User: The target is a DUF4231 domain-containing protein from Bradyrhizobium.

Target sequence: MADGQSCDTGAEFVARTLSDALRWSRNGQKLWSFANHGSTVCVVVFSATAAVLSQTNASILNQDPKTLATVLSLCVTILSTVQSKLGFERKWVANRMTHSALNRLLIDEKTGADVQDIKEKLKTILDAHDRAVAATGG

Starting minibinder: SPMVDFVREILKQLVAEARAIRKEDDHDDPIFLINMALGTLRIALFIFDQGPPSEPLEEIIELTKEAMEEIEEILEKAKEKKAAAENN

In silico complex, binder last:
């Protein structure tokens, strides 16, 4: 157990908390951006392919094209629902905005701003992040 | 043809998505995402080539190939950007 260090001042704790928040918000930004763009690419292409298949009668992959179109449409519905319910875009934007706000606060810390002011701003940013991530949609 | 118009707009959206992926700094591997767009279009093109020939289908095939060419150019620019970053 490494707790009990007498030199861990409030300023040092706030700096460490800010550094940790910068790291996880950047990681979340990357994760949800990948999920959002990847799912969007799939939804867009599968929708177009399903539409074309619904107008064709030729056998493709030894399957009825209307069956293939139905499977693709089901995939589109599932992907779109997951994207919306899990809020890929919302979480991407929330983490991006949080990371940007934390970088601005880091500038204040590095330029000698008051530790109590940094603490209050940090709490405000984290509260805003939690609200943005917890939103149920639009 | 309404279907051809729909596909044309969808392909424009996909090219725009690929361009955004290259331009944004939010991605660990933008080349992978752009290749996924190309890969899904190659699958779609394969499916379109299985259908009986018709004027709308032929136009859709050509539009798909044009979009793939644009996305391939975007991919090459993304590779150049990555190579430049690694040399610095």
């Amino acid at each position: 157990m490494a707790d009990g260090q007498s030199c861990d001042t409030g300023a040092e704790f706030v700096a460490r908390t800010l550094s940790d928040a910068l790291r996880w918000s950047r990681n979340g930004q990357k994760l949800w951006s990948f999920a959002n763009h990847g799912s969007t690419v799939c939804v867009v292409v599968f929708s177009a392919t399903a539409a074309v298949l619904s107008q064709t009668n030729a056998s493709i992959l030894n399957q009825d094209p209307k069956t293939l179109a139905t499977v693709l449409s089901l995939c589109v519905t599932i992907l779109s629902t997951v994207q919306s319910k899990l809020g890929f875009e919302r979480k991407w934007v929330a983490n991006r905005m949080t990371h940007s706000a934390l970088n601005r606060l880091l500038i204040d810390e590095k330029t000698g701003a008051d530790v109590q002011d940094i603490k209050e701003k940090l709490k405000t940013i984290l509260d805003a992040h939690d609200r943005a991530v917890a939103a149920t949609g639009g | 043809s309404p279907m051809v118009d729909f596909v044309r707009e969808i392909l424009k959206q996909l090219v725009a998505e690929a361009r955004a992926i290259r331009k944004e700094d939010d991605h660990d591997d933008p080349i992978f995402l752009i290749n996924m767009a190309l890969g899904t279009l190659r699958i779609a093109l394969f499916i379109f080539d299985q259908g009986p020939p018709s004027e709308p289908l032929e136009e859709i095939i050509e539009l798909t190939k044009e979009a793939m060419e644009e996305i391939e150019e975007i991919l090459e620019k993304a590779k150049e950007k990555k190579a430049a970053a690694e040399n610095n």

Reply: All the structures here are computed, so every effect on binding is a prediction rather than a measurement.

User: What does L33N do to the binder?

Reply: L33N is predicted to weaken binding. Leu33, in the binder's second helix, rests against the target's Phe34, whereas the asparagine mutant cannot be placed reliably on the target. A polar amide is probably a poor substitute for leucine beside an aromatic ring. Leu33 stays.

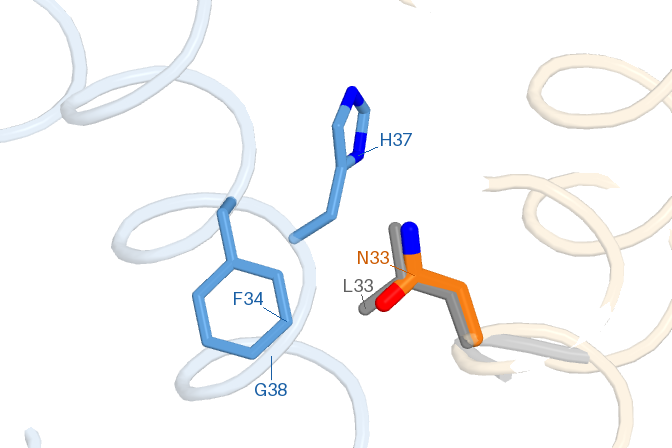
L33N laid onto the earlier design's pose, with the old side chain in gray, the new one in orange, and target residues Phe34, His37 and Gly38 in blue. Dashes in these pictures mark polar contacts in a single prediction; a bond that most other predictions lack is treated as absent in the text.

User: How about L41Y, in the same helix?

Reply: The L41Y mutant is a poorer predicted binder than the starting design. The binder's Leu41 only grazes the target's Val45, yet with tyrosine no convincing complex emerges. There may be too little room for a large ring with a hydroxyl, so leucine is kept.

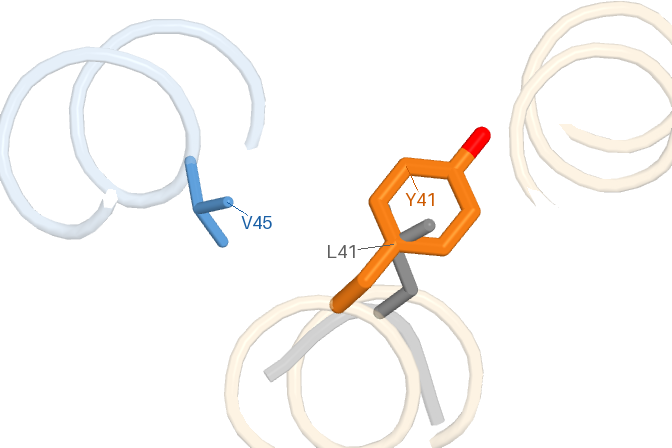
L41Y beside the target's Val45.

User: And A44V?

Reply: A44V also brings a predicted loss and is dropped. Ala44, in the binder's second helix, lightly brushes the target's Val45 and Thr49, and valine leaves the binding arrangement uncertain. Valine branches close to the backbone and suits helices less well than alanine, so crowding or a less stable helix could be responsible.

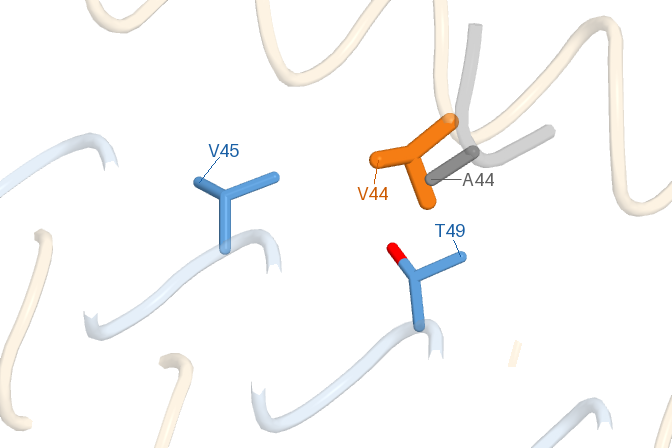
A44V with the target's Val45 and Thr49.

User: What happens with I10L, in the first helix?

Reply: I10L gives a large predicted gain, making this the best design so far. The binder's Ile10 sits against the target's Val44 and Ala48; leucine keeps both contacts and adds Ser47. Elsewhere, binder Val7 now meets target Ala48, and binder Phe46 meets target Leu61. Isoleucine and leucine are the same size, which points to shape: branching farther from the backbone may let the helices settle together more closely.

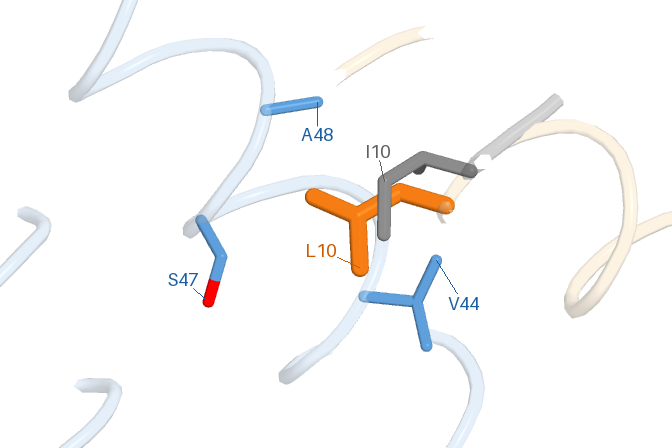
I10L among the target's Val44, Ser47 and Ala48.

User: What does T40L do on top of that?

Reply: T40L is predicted to strengthen binding and is carried forward. Thr40, in the binder's second helix, contacts the target's Val45, while leucine reaches both Val45 and Cys42. This patch is largely nonpolar, so a longer hydrocarbon side chain plausibly covers it better and avoids burying a hydroxyl.

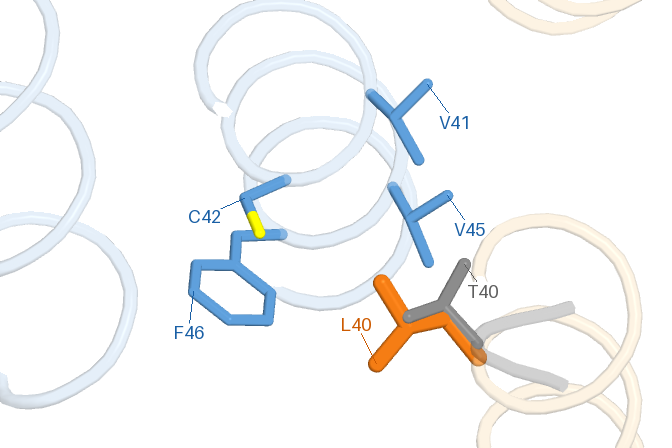
T40L with the target's Val41, Cys42, Val45 and Phe46.

User: What about K23G and I60A together?

Reply: With K23G and I60A, the mutant is predicted to bind far more weakly than the best design so far. Lys23, in the binder's first helix, has no stable target contact, while Ile60, in its third, leans on the target's Val52. The mutant has no dependable bound position. Alanine may leave a hydrophobic gap and glycine may loosen the helix, but their effects cannot be separated. Neither is kept.

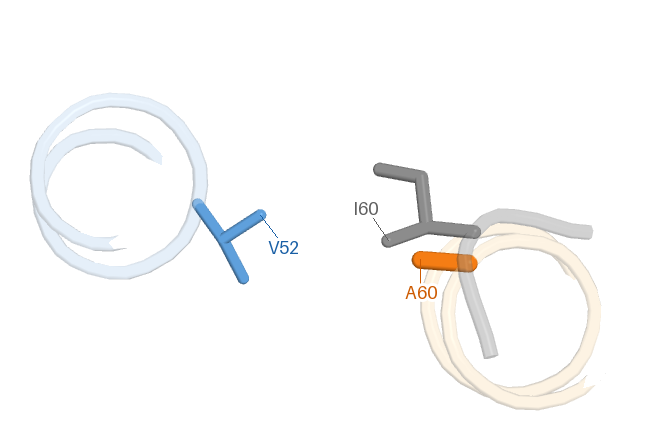
The binder's I60A change laid onto the earlier design's pose, near the target's Val52.

User: How do D29G and I43G fare as a pair?

Reply: D29G and I43G together are predicted to be helpful, and both join the best design so far. Neither original residue, each in the binder's second helix, holds a consistent target contact. Gly29 just reaches the target's Phe34, and Gly43 still has no lasting partner. Nearby, binder Asp26 gives up its hydrogen bond and packing with target Gln29 and settles against target Lys30, while binder Asp28 stops packing there. These shifts do not clearly explain the gain, and neither change can take the credit alone.

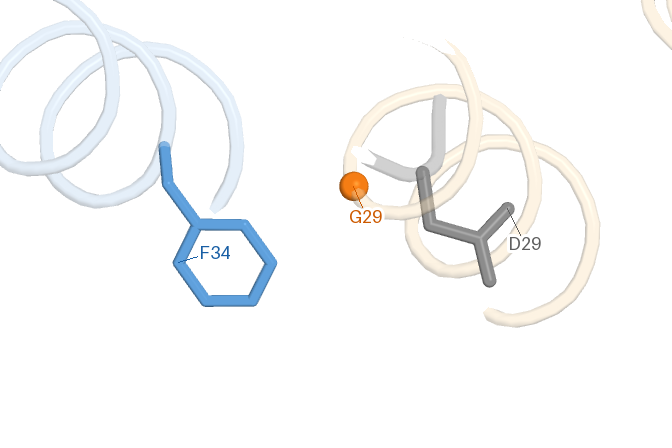
D29G near the target's Phe34.

User: What comes of M36F with A85E?

Reply: M36F with A85E leaves predicted binding about the same, and the pair is not adopted. In the binder's second helix, Met36 covers the target's Gly38 and Val41. Phenylalanine covers Val41 and Cys42 instead, and binder Ala37 also meets Val41, which looks like an even trade of nonpolar contacts. Position 85, in the third helix, has no regular target contact with either side chain.

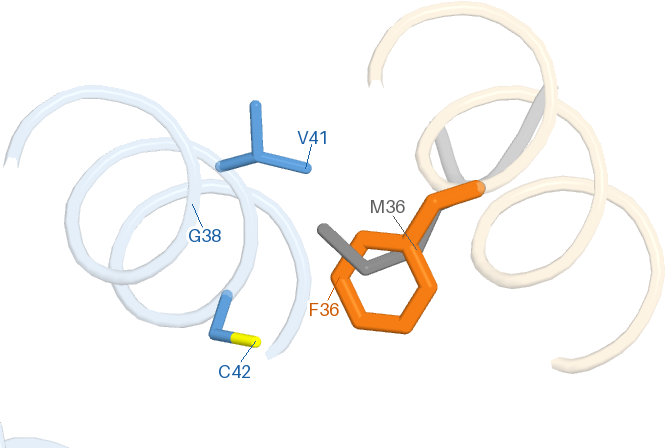
M36F with the target's Gly38, Val41 and Cys42.

User: And D25Y, in the loop after the first helix?

Reply: D25Y is predicted to be harmless but no real help, so Asp25 remains. The aspartate skims the target's Arg26, whereas tyrosine hydrogen-bonds to that residue's backbone and lies against both Arg26 and Gln29. The added contacts bring no evident advantage, perhaps because holding a loop in place has its own cost.

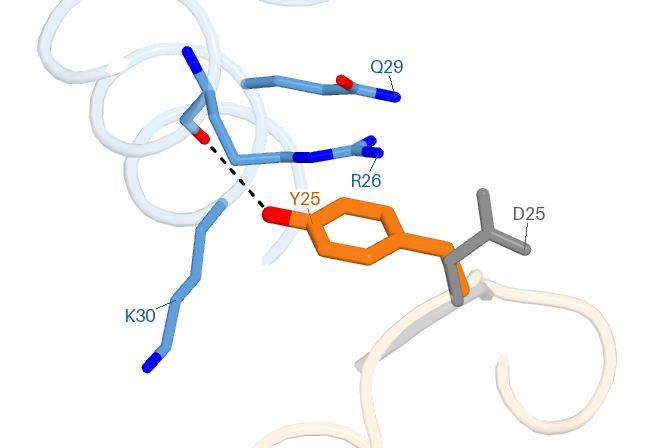
D25Y alongside the target's Arg26, Gln29 and Lys30.

User: What is the effect of I47A?

Reply: Predicted binding hardly moves with I47A. Ile47, in the binder's second helix, touches the target's Thr49, Leu53 and Ile60, and alanine retains only the last. Binder Pro52 also loses target Ala58, while binder Leu33 gains target His37 and Gly38. Those gains may offset the losses, or this side chain may simply contribute little. The design keeps Ile47.

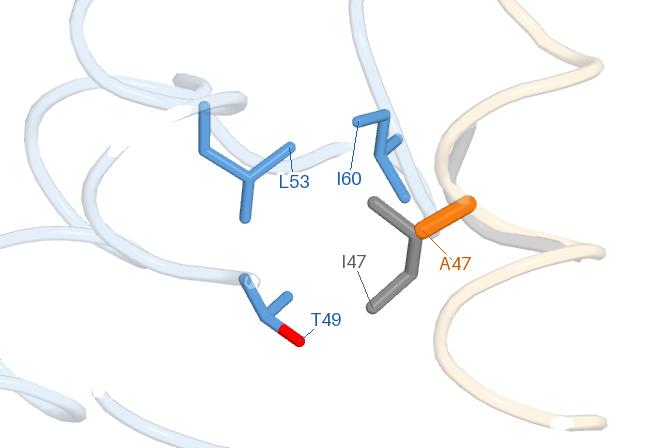
I47A with the target's Thr49, Leu53 and Ile60.

User: What about F48W, next door?

Reply: F48W is neutral in the predictions and is not carried forward. Either ring lies against the target's Thr49 and Val52. Binder Leu33 again picks up target His37 and Gly38, but the binder's Val7, Phe46 and Ile47 lose the target's Ala48, Leu61 and Ile60, respectively. The larger ring seems to fit by redistributing the packing.

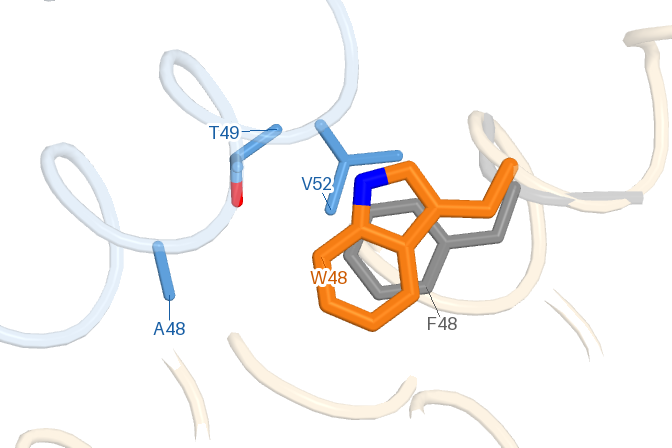
F48W beside the target's Ala48, Thr49 and Val52.

User: How does L10A combined with L14F turn out?

Reply: L10A with L14F produces a large predicted loss, so both first-helix leucines stay. Where Leu10 fits against the target's Val44, Ser47 and Ala48, alanine scarcely reaches Val44 and Ala48. Phe14 keeps the same target partners as Leu14: Val41, Val44 and Val45. The binder's Glu17 and Leu40 gain target Val41, but its Val7, Met36 and Leu41 lose target Ala48, Val41 and Val45, respectively. Given the I10L result, shortening position 10 is a likely cause, though the bulkier Phe14 could contribute.

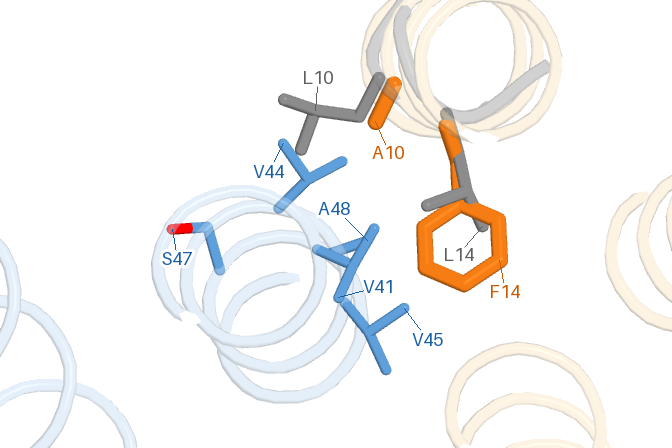
L10A and L14F with the target's Val41, Val44, Val45, Ser47 and Ala48.

User: And E17N with M36Q?

Reply: The combination of E17N and M36Q is predicted to be harmful and is set aside. Glu17, in the binder's first helix, hydrogen-bonds to the target's His37 and rests on Thr40, while the shorter asparagine only brushes Thr40. Gln36 loses methionine's contacts with target Gly38 and Val41, and binder Glu24 also loses its hydrogen bond to His37. Reduced reach at 17, added polarity at 36, or both could account for the result.

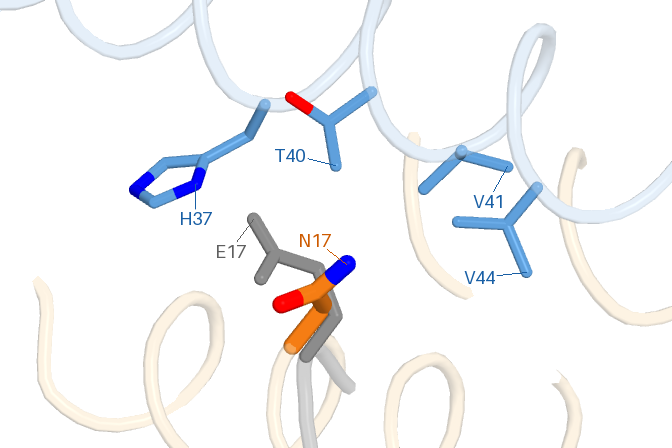
E17N near the target's His37, Thr40, Val41 and Val44.

User: What does A20M do?

Reply: The A20M mutant is predicted to bind about as tightly as the best design so far. Ala20, in the first helix, makes glancing contact with the target's His37, and methionine meets it more fully. The binder's Glu17, Ile21 and Glu24 already engage that histidine, so another partner may add little. Alanine stays.

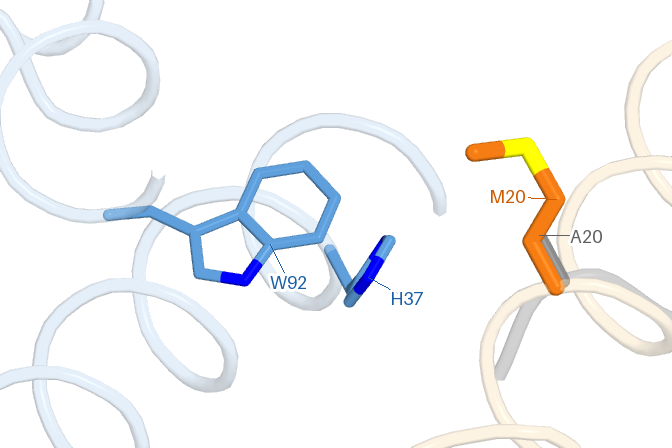
A20M with the target's His37 and Trp92.

User: How about M3L?

Reply: M3L makes no appreciable predicted difference and is left out. Met3, early in the binder's first helix, contacts the target's Gln55, and leucine adds Ala51 and Val52. Binder Leu33 also gains target His37 and Gly38. The contacts do not explain why this extra packing goes unrewarded.

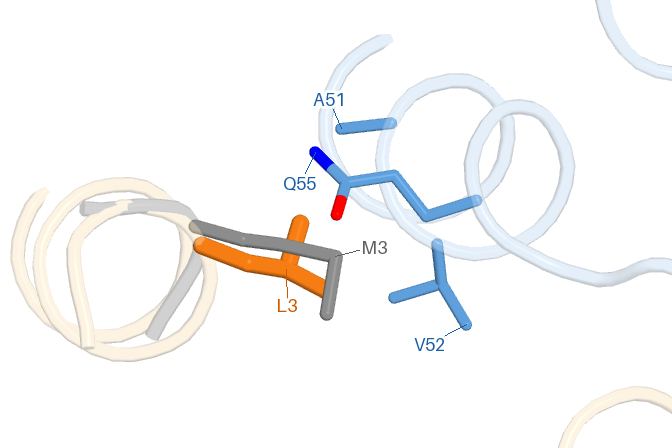
M3L beside the target's Ala51, Val52 and Gln55.

User: What happens with F32I?

Reply: F32I is predicted to be harmless, without a gain, so Phe32 is retained. At this second-helix position both side chains lie against the target's Phe34, and the mutant adds a salt bridge between binder Asp25 and target Arg26. A nonpolar side chain appears sufficient here, even without a ring.

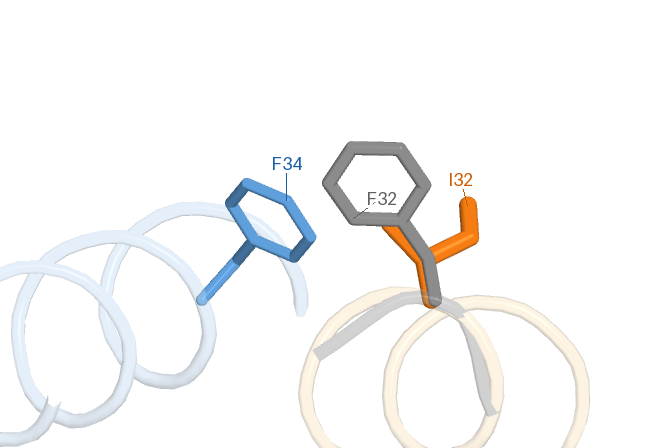
F32I next to the target's Phe34.

User: And M36F by itself?

Reply: M36F alone yields neither a predicted gain nor a loss, and methionine stays. The side chain again exchanges target Gly38 for Cys42 while keeping Val41. Binder Ala37 gains target Val41, and binder Ile47 loses target Ile60. Both phenylalanine mutants suggest that this position accepts more than one hydrophobic shape.

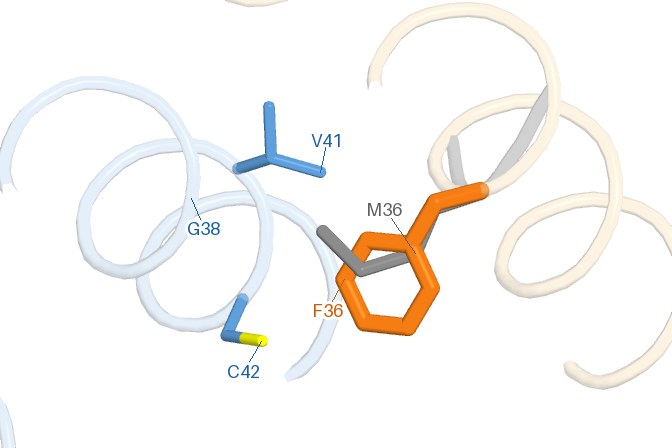
M36F among the target's Gly38, Val41 and Cys42.

User: Which design is best overall?

Reply: The one carrying I10L, D29G, T40L and I43G. It is predicted to bind much more tightly than the starting design, with a confidently modeled interface.

Final sequence: SPMVDFVRELLKQLVAEARAIRKEDDHDGPIFLINMALGLLRGALFIFDQGPPSEPLEEIIELTKEAMEEIEEILEKAKEKKAAAENN

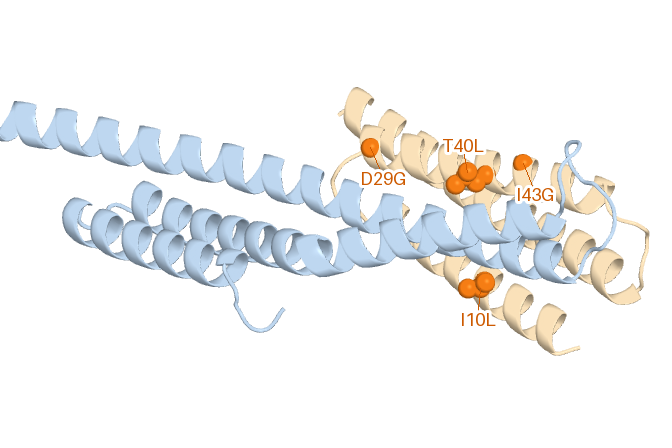
The whole final complex, with the target in pale blue, the binder in pale orange, and side chains that differ from the start as orange spheres.

User: What does this target want from a binder?

Reply: The predictions favor a closely fitted nonpolar face along the target's helical stretch from Phe34 to Leu53. On the binder, that means leucine at 10 above all, leucine at 40, and hydrophobic support from Leu14, Leu33 and methionine or phenylalanine at 36. The favored design also keeps Glu17 and Glu24 hydrogen-bonded to the target's His37, and has glycines at 29 and 43, supported only as a pair. Binder positions 3, 20, 25, 32, 47 and 48 tolerate the changes tried, with no predicted benefit.

The predictions disfavor a small polar residue at binder position 33 and extra bulk at 41 or 44. They also argue against the pairs L10A with L14F, K23G with I60A, and E17N with M36Q, each of which shortens a side chain that reaches the target.